Nanobody design against a MoaD/ThiS family protein from Euryarchaeota

The target is a MoaD/ThiS family protein from Euryarchaeota, possibly a single domain of it. The site is a helical surface with a neighboring loop and strand, and the binder is a 112-residue nanobody (VHH). All structures and effects on binding described here are computed, and none has been tested by experiment.

Target sequence: MLSQFFHLSEEDKIKIKVKLSAYYREIVGKKELNMELKEKITVNELMKMLVAEYPKLSEFTDYTMILLNHVYSDGTELIEDGDEIALFPPLDGG

Starting nanobody: EVQLVESGGGLVQAGGSLRLSCVASGITLSDDVLAWYRQPPGNERDWVATILRSITYIADSVKGRFTVSRDNAKNTLYLQMNSLEPEDTATYYCWDVNYKIWGQGTLVTVSS

Backbone model:
Amino acid sequence: MLSQFFHLSEEDKIKIKVKLSAYYREIVGKKELNMELKEKITVNELMKMLVAEYPKLSEFTDYTMILLNHVYSDGTELIEDGDEIALFPPLDGG
Amino acid sequence: EVQLVESGGGLVQAGGSLRLSCVASGITLSDDVLAWYRQPPGNERDWVATILRSITYIADSVKGRFTVSRDNAKNTLYLQMNSLEPEDTATYYCWDVNYKIWGQGTLVTVSS
């Protein structure tokens, strides 16, 4: 049935939560952000979008530990609707 | 050498429109996260818009009036500003997040 192949998504927005601790919270001014993404992006792309809105974060991005749904992220994962991303500073440099 | 150069600013009456350009040299913008900022006289730089590929985000204060776009063939970022208000008076900067570089800025003055 051809109509099934022309289905247009009515809602492409992806809703995520970004949890901010320590220095990230101070820069952004919030403990968490509820963000709407218009399409899937990688964790690395999300980090760059945050820096685009909060340039002071650029000093810390190379040192940021990132959890995607409580699992360490290397930045390459695609973010899905409902995902939780947590940003942590390097706690001991260790 | 990597460089961003804004242009298209000037004096415009309230309600008018301007289109700003940010031309990059030394890099290709196609996959970079790019943003527009503005600095009103005597104030800090404020975020205006972000673009990643074709995905755009616009600050609430200008949503519905400003749009951001990119022409990869011309290596250029654009900001279309409509229904300008005196409060939009500022120096407008482009920001390449991937390379961590700012342009020099272009002044927009909106008169009543």

Residues are numbered sequentially along each chain, without an antibody numbering scheme. Substitutions are always in the binder, and each variant is built on and compared with the template, meaning the best design so far.

In the starting model, the binder's CDR2 lies along target K38 to K40, E45 and M49. Binder V33, V97 and N98 meet target K48, while framework residues Y37, W47 and W102 cover target A52, E53 and P55.

1. R53T is predicted to bind far worse. In the template, R53 of CDR2 forms salt bridges with target E39 and E45 and a hydrogen bond to the backbone of target K40. Threonine is short and uncharged, and the variant has no reliable docked structure. The acidic pair probably needs a long, positive side chain to reach it.

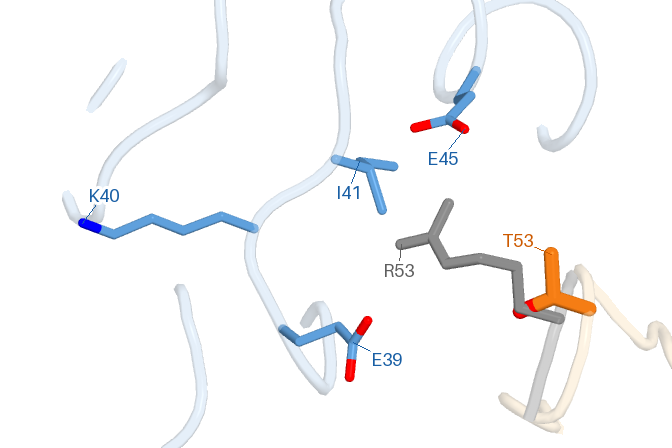
R53T beside target E39, K40, I41 and E45, with the old side chain in gray, the new one in orange and target residues in blue. Only one of the repeated predictions is pictured each time, with dashes for its possible hydrogen bonds; the description keeps to bonds found in a majority of the models.

2. For the W95V/N98R variant, predicted affinity falls sharply. Both positions are in CDR3, where W95 grazes target V51 and A52 and N98 rests against target K48. The variant cannot be placed with confidence. Removing a large ring and bringing a positive charge near a lysine could each do harm, and their effects cannot be separated.

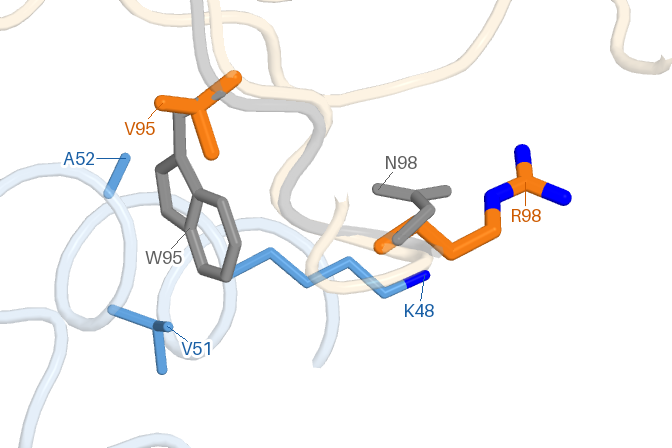
W95V/N98R laid onto the template's pose, near target K48, V51 and A52.

3. If the binder is given A35M/T56Q, it will likely bind the target much worse. A35 in CDR1 lightly touches target A52, and the backbone of T56 in CDR2 hydrogen-bonds to target K38. No dependable pose emerges. Methionine may be too large for the space facing the helix, whereas glutamine could in principle keep a backbone bond, but neither is tested alone.

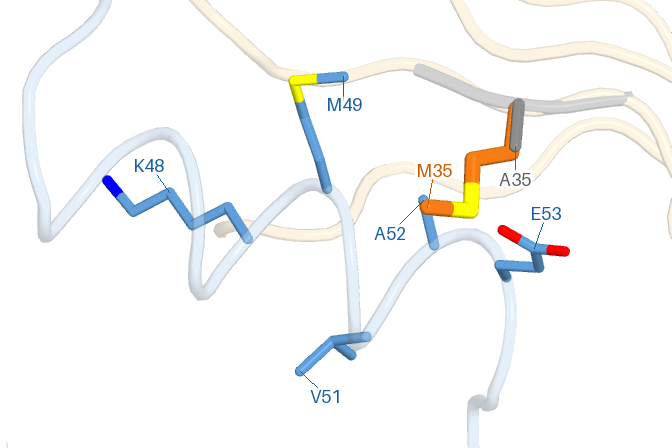
A35M, with the variant laid onto the template's pose, near target K48, M49, V51, A52 and E53.

4. Introduce L52F/N98L and the model gives a large decline in binding. L52 in CDR2 lies against target E45 and M49, and N98 against target K48. Both replacements are hydrophobic, but they differ in shape from the originals, and the resulting complex is too uncertain to show which one fits poorly.

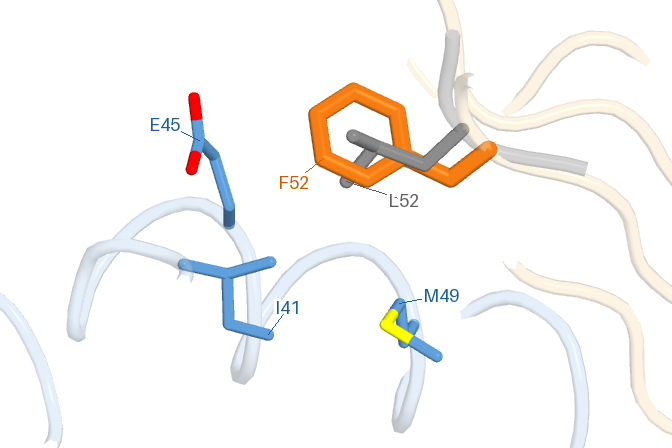
L52F near target I41, E45 and M49.

5. N98F comes out worse in the prediction. The small polar amide beside target K48 becomes an aromatic ring, and the docking is no longer trustworthy. A ring can pack along a lysine, but this single substitution suggests that position 98 lacks the room or the geometry for it.

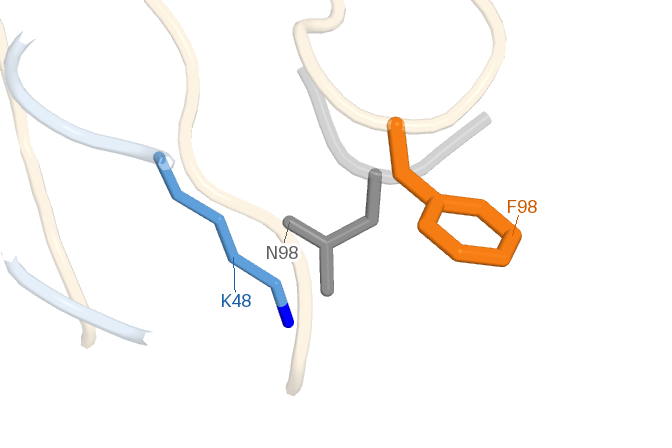
N98F beside target K48.

6. For the T56Y/N98Y variant, computed affinity drops steeply. Tyrosines replace the residue whose backbone bonds to target K38 and the one that touches target K48, leaving no well-defined complex. The result agrees with N98F in disfavoring a ring at 98, although T56Y may add to the loss.

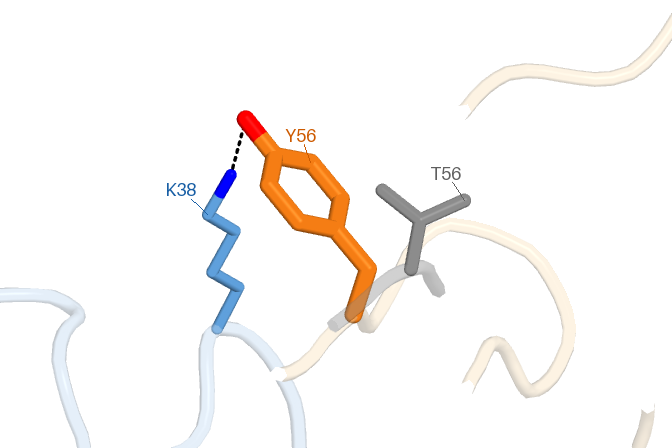
T56Y beside target K38.

7. Given N98T, the binder will likely bind about as well as the template. Threonine only brushes target K48, where asparagine sits against it, and binder Y37 loses its packing on target A52. Position 98 thus seems to tolerate a small polar residue, and close contact with the lysine appears to matter little.

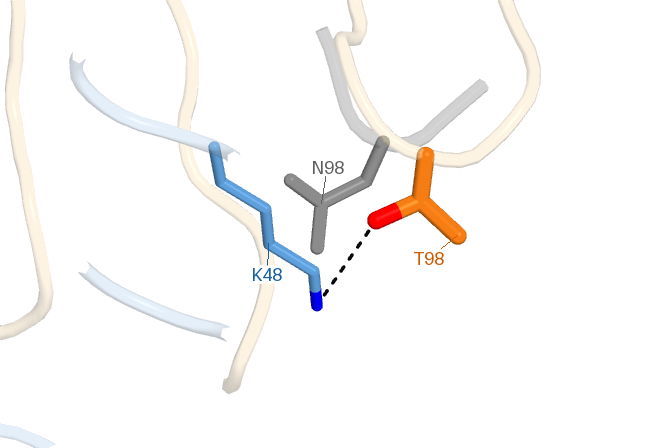
N98T beside target K48.

8. Introduce V33R and a large loss of binding is expected. V33 in CDR1 packs against target K48, whose side chain offers a hydrocarbon stretch below its charged tip. The arginine variant has no credible pose. Crowding and repulsion between positive charges are both plausible causes.

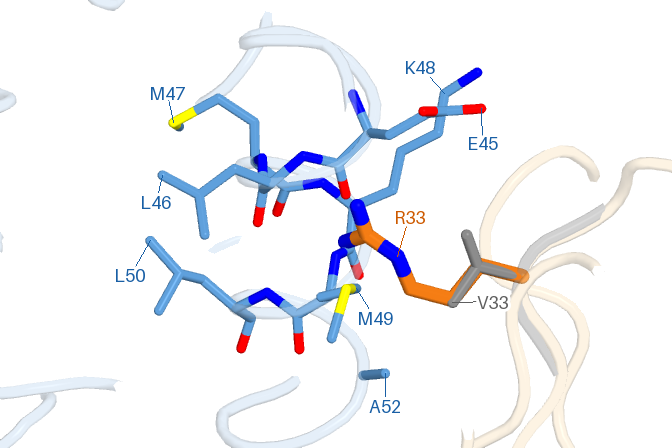
V33R laid onto the template's pose, near target E45 to L50 and A52.

9. V33N is predicted to be far worse. Asparagine is uncharged and close to valine in size, yet the contact with target K48 again gives way to an uncertain docking. Bulk and charge therefore cannot explain both results at 33. The simpler inference is that the position needs a compact nonpolar side chain.

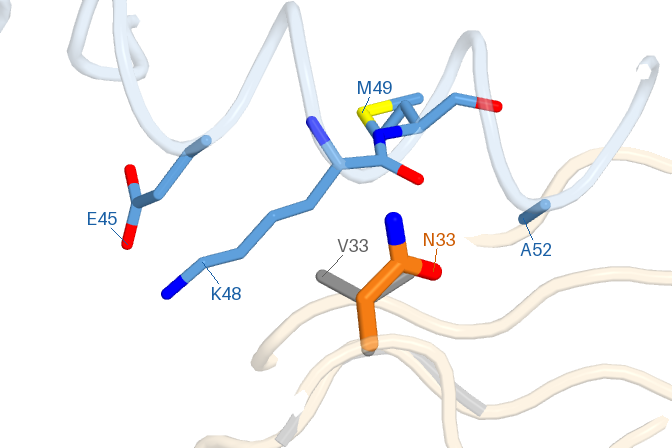
V33N laid onto the template's pose, near target E45, K48, M49 and A52.

10. For the D32Q/Y57W variant, predicted affinity rises. Y57 in CDR2 packs on target M49, and tryptophan keeps that contact while extending to M35 and L37 on the target's strand. Position 32 in CDR1 makes no lasting contact as either residue. Wider coverage of this hydrophobic patch is the likelier cause, though D32Q also removes a negative charge and may contribute. This variant becomes the template.

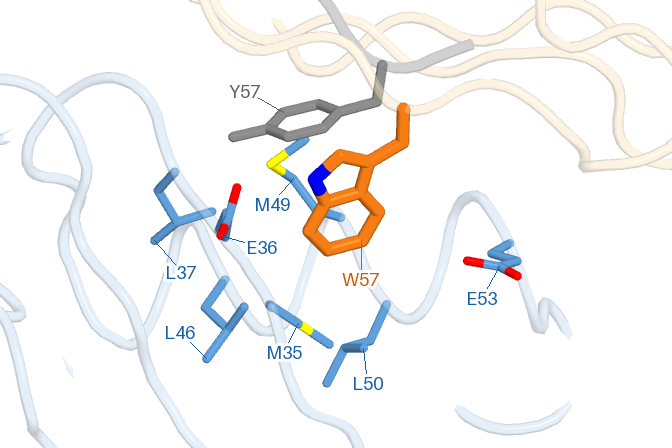
Y57W among target M35, E36, L37, L46, M49, L50 and E53.

11. With W57Y/N98Y, the binder will likely bind much worse. The variant gives up the tryptophan that covers target M35, L37 and M49, puts a ring beside target K48, and cannot be docked reliably. Since the starting design has a defined pose with Y57, suspicion falls mainly on N98Y, in line with the earlier aromatics there.

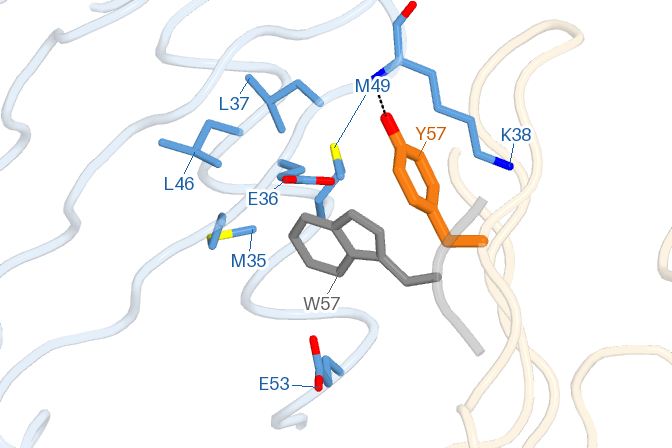
W57Y among target M35 to K38, L46, M49 and E53.

12. Introduce K100N and the prediction is a large improvement in binding. K100 in CDR3 hydrogen-bonds to the backbone of target S58 in the starting model, but has no steady contact in the current template, and neither does asparagine. Binder N98 also loses its packing on target K48. The contacts do not explain the gain, which might come from the altered charge or conformation of CDR3. The new template carries D32Q/Y57W/K100N.

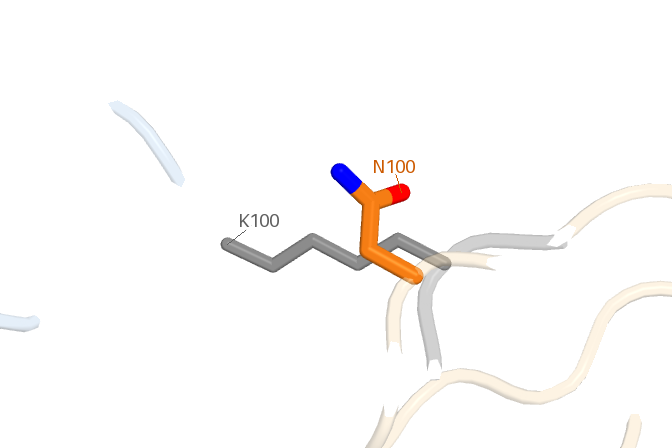
K100N, with no target residue near enough to be drawn.

13. L52I/I55V is computed to be worse. In this template, L52 packs on target I41, E45 and M49, and its CDR2 neighbor I55 on target L37, E39 and M49. Isoleucine at 52 loses target I41, and the shorter valine at 55 only skims the surface. Binder N98 regains target K48 without making up the difference. Even conservative substitutions appear to loosen the fit around target M49, though the share of each is unknown.

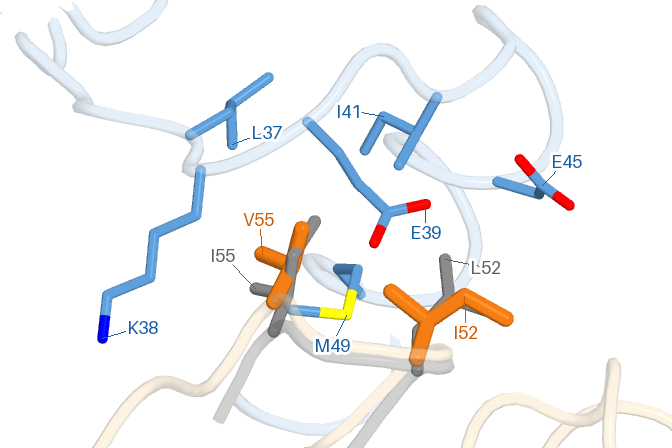
L52I/I55V near target L37, K38, E39, I41, E45 and M49.

14. For the R53Y variant, modeled affinity falls a long way. R53 packs on target E39, pairs with the charges of target E39 and E45, and bonds to the backbone of target K40. Tyrosine is large and can donate a hydrogen bond, but it yields no convincing pose. Together with R53T, this suggests that neither size nor a hydroxyl replaces arginine's positive charge.

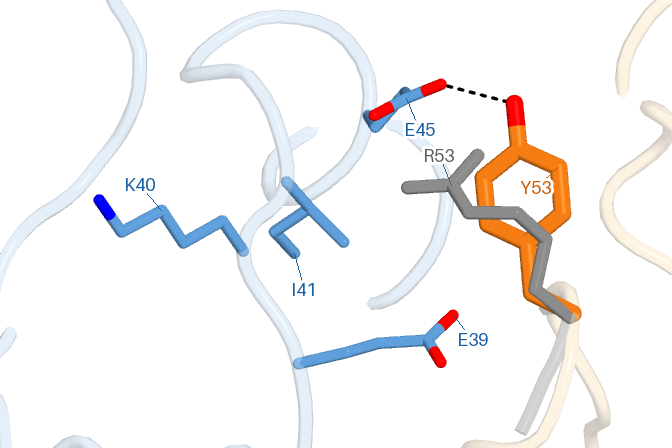
R53Y beside target E39, K40, I41 and E45.

15. If the binder carries V33T/L52G, it will likely bind far worse. V33 lies on target K48 and M49, and L52 on target I41, E45 and M49. Threonine keeps valine's shape but adds polarity, while glycine removes the leucine side chain entirely. The pose becomes unreliable, plausibly because both substitutions take nonpolar surface away from target M49.

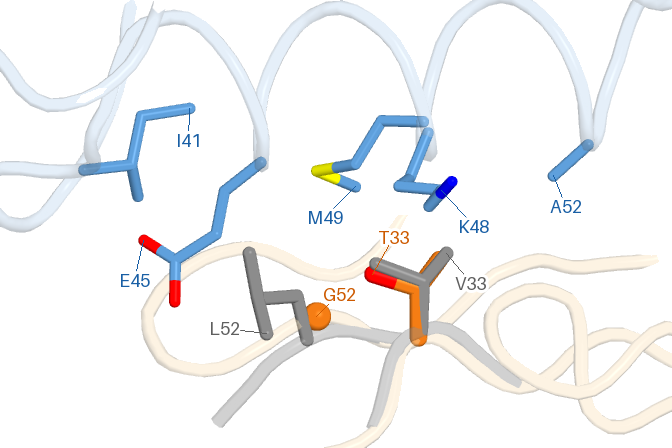
V33T/L52G laid onto the template's pose, near target I41, E45, K48, M49 and A52.

16. Introduce T56E/W57R and binding is expected to improve. W57 here packs on target M35, M49 and L50. Arginine loses L50 but keeps both methionines and adds a salt bridge to target E53. Position 56 has no steady contact before or after. Arginine probably suits this spot because its hydrocarbon stem covers the nonpolar patch while its tip reaches the acid, though a part for T56E cannot be excluded. Both substitutions enter the template.

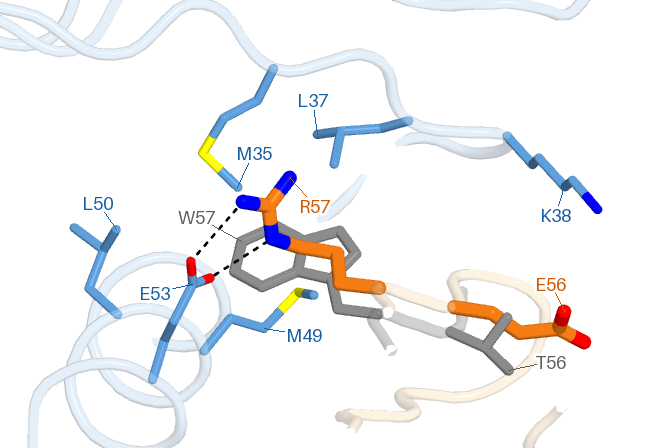
T56E/W57R near target M35, L37, K38, M49, L50 and E53.

17. S30K/I58Y makes no appreciable difference in the prediction. Neither position 30 in CDR1 nor position 58 in CDR2 holds a contact with the target, before or after. The added charge and ring presumably find nothing to engage, and the template is unchanged.

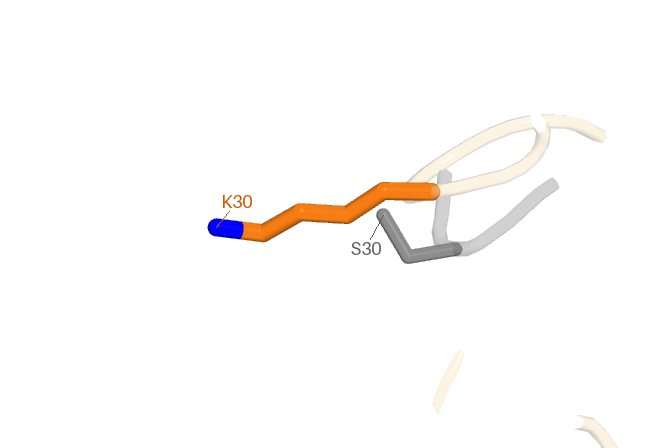
S30K, with no target residue within drawing range.

18. For the L52Y/W95G variant, predicted affinity falls. Tyrosine keeps leucine's packing on target E45 and M49, reaches target I41 and adds a hydrogen bond to target E45. Glycine, however, gives up the packing that W95 now makes on target V51, A52 and P55. Binder T50, R57 and V97 also lose their packing on target A52, M49 and V51, respectively. Losing the tryptophan probably outweighs any local gain, but L52Y alone is untested and could itself shift the fit.

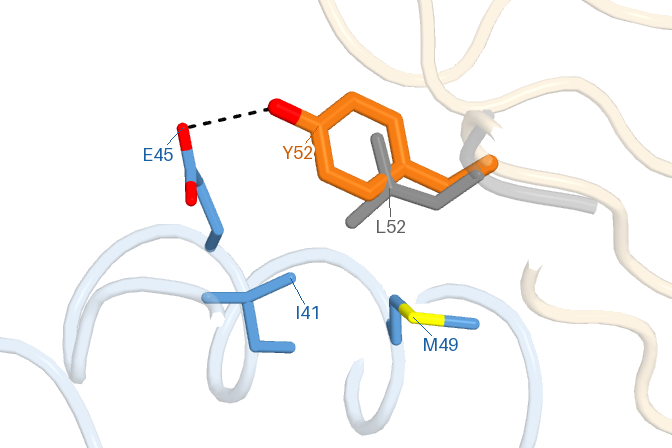
L52Y near target I41, E45 and M49.

19. Given S30K alone, the binder will likely bind no differently. Neither serine nor lysine makes a persistent contact with the target. This also suggests that the level result for S30K/I58Y does not hide opposing effects. The substitution is not carried forward.

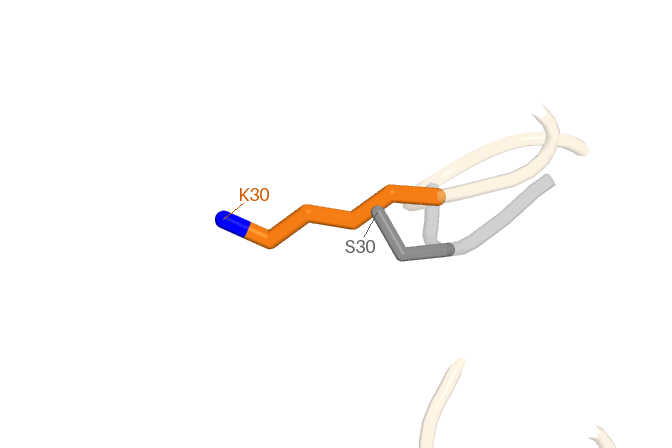
S30K, with no target residue close enough to appear.

The best design overall is variant 16, which differs from the start by D32Q/T56E/Y57R/K100N. It is predicted to bind far better than the starting nanobody, and its interface is modeled with confidence.

Final nanobody: EVQLVESGGGLVQAGGSLRLSCVASGITLSDQVLAWYRQPPGNERDWVATILRSIERIADSVKGRFTVSRDNAKNTLYLQMNSLEPEDTATYYCWDVNYNIWGQGTLVTVSS

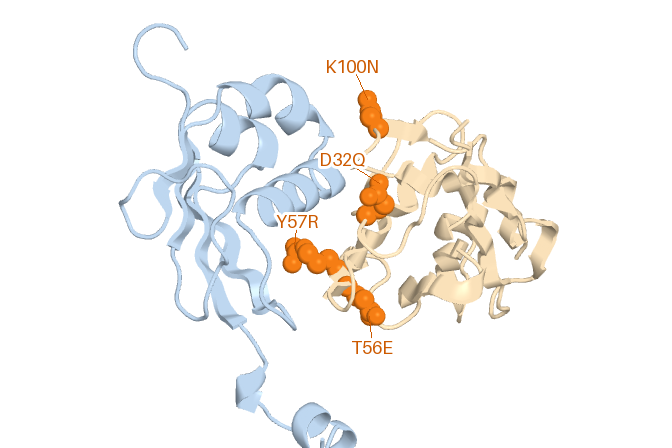
The final complex, with the target in pale blue, the binder in pale orange and the side chains that differ from the start as orange spheres.

For this target, the predictions favor nonpolar packing along the helix, flanked by arginines that reach acidic residues. Binder position 53 needs arginine's length and charge against target E39 and E45, with binder S54 adding hydrogen bonds to target E39. At binder position 57, the favored side chain is large enough to cover target M35 and M49. Arginine, which also pairs with target E53, fares best there in combination with T56E.

Between these charges, the models favor compact V33 against target K48 and M49, and the aliphatic L52 and I55 around target M49. Binder T50, W95 and V97 cover the surface around target A52, while framework Y37 bonds to its backbone and W47 lies on target E53. Position 98 appears to suit a small polar residue. Asparagine is favored over lysine at 100, for reasons the contacts do not reveal, and positions 30 and 58 show no benefit from the substitutions tried.

The predictions argue most directly against neutral replacements for R53, polar or charged residues at 33, and aromatic rings at 98. With less certainty, because the evidence comes from paired substitutions, they also argue against enlarging A35 or trimming L52, I55 or W95.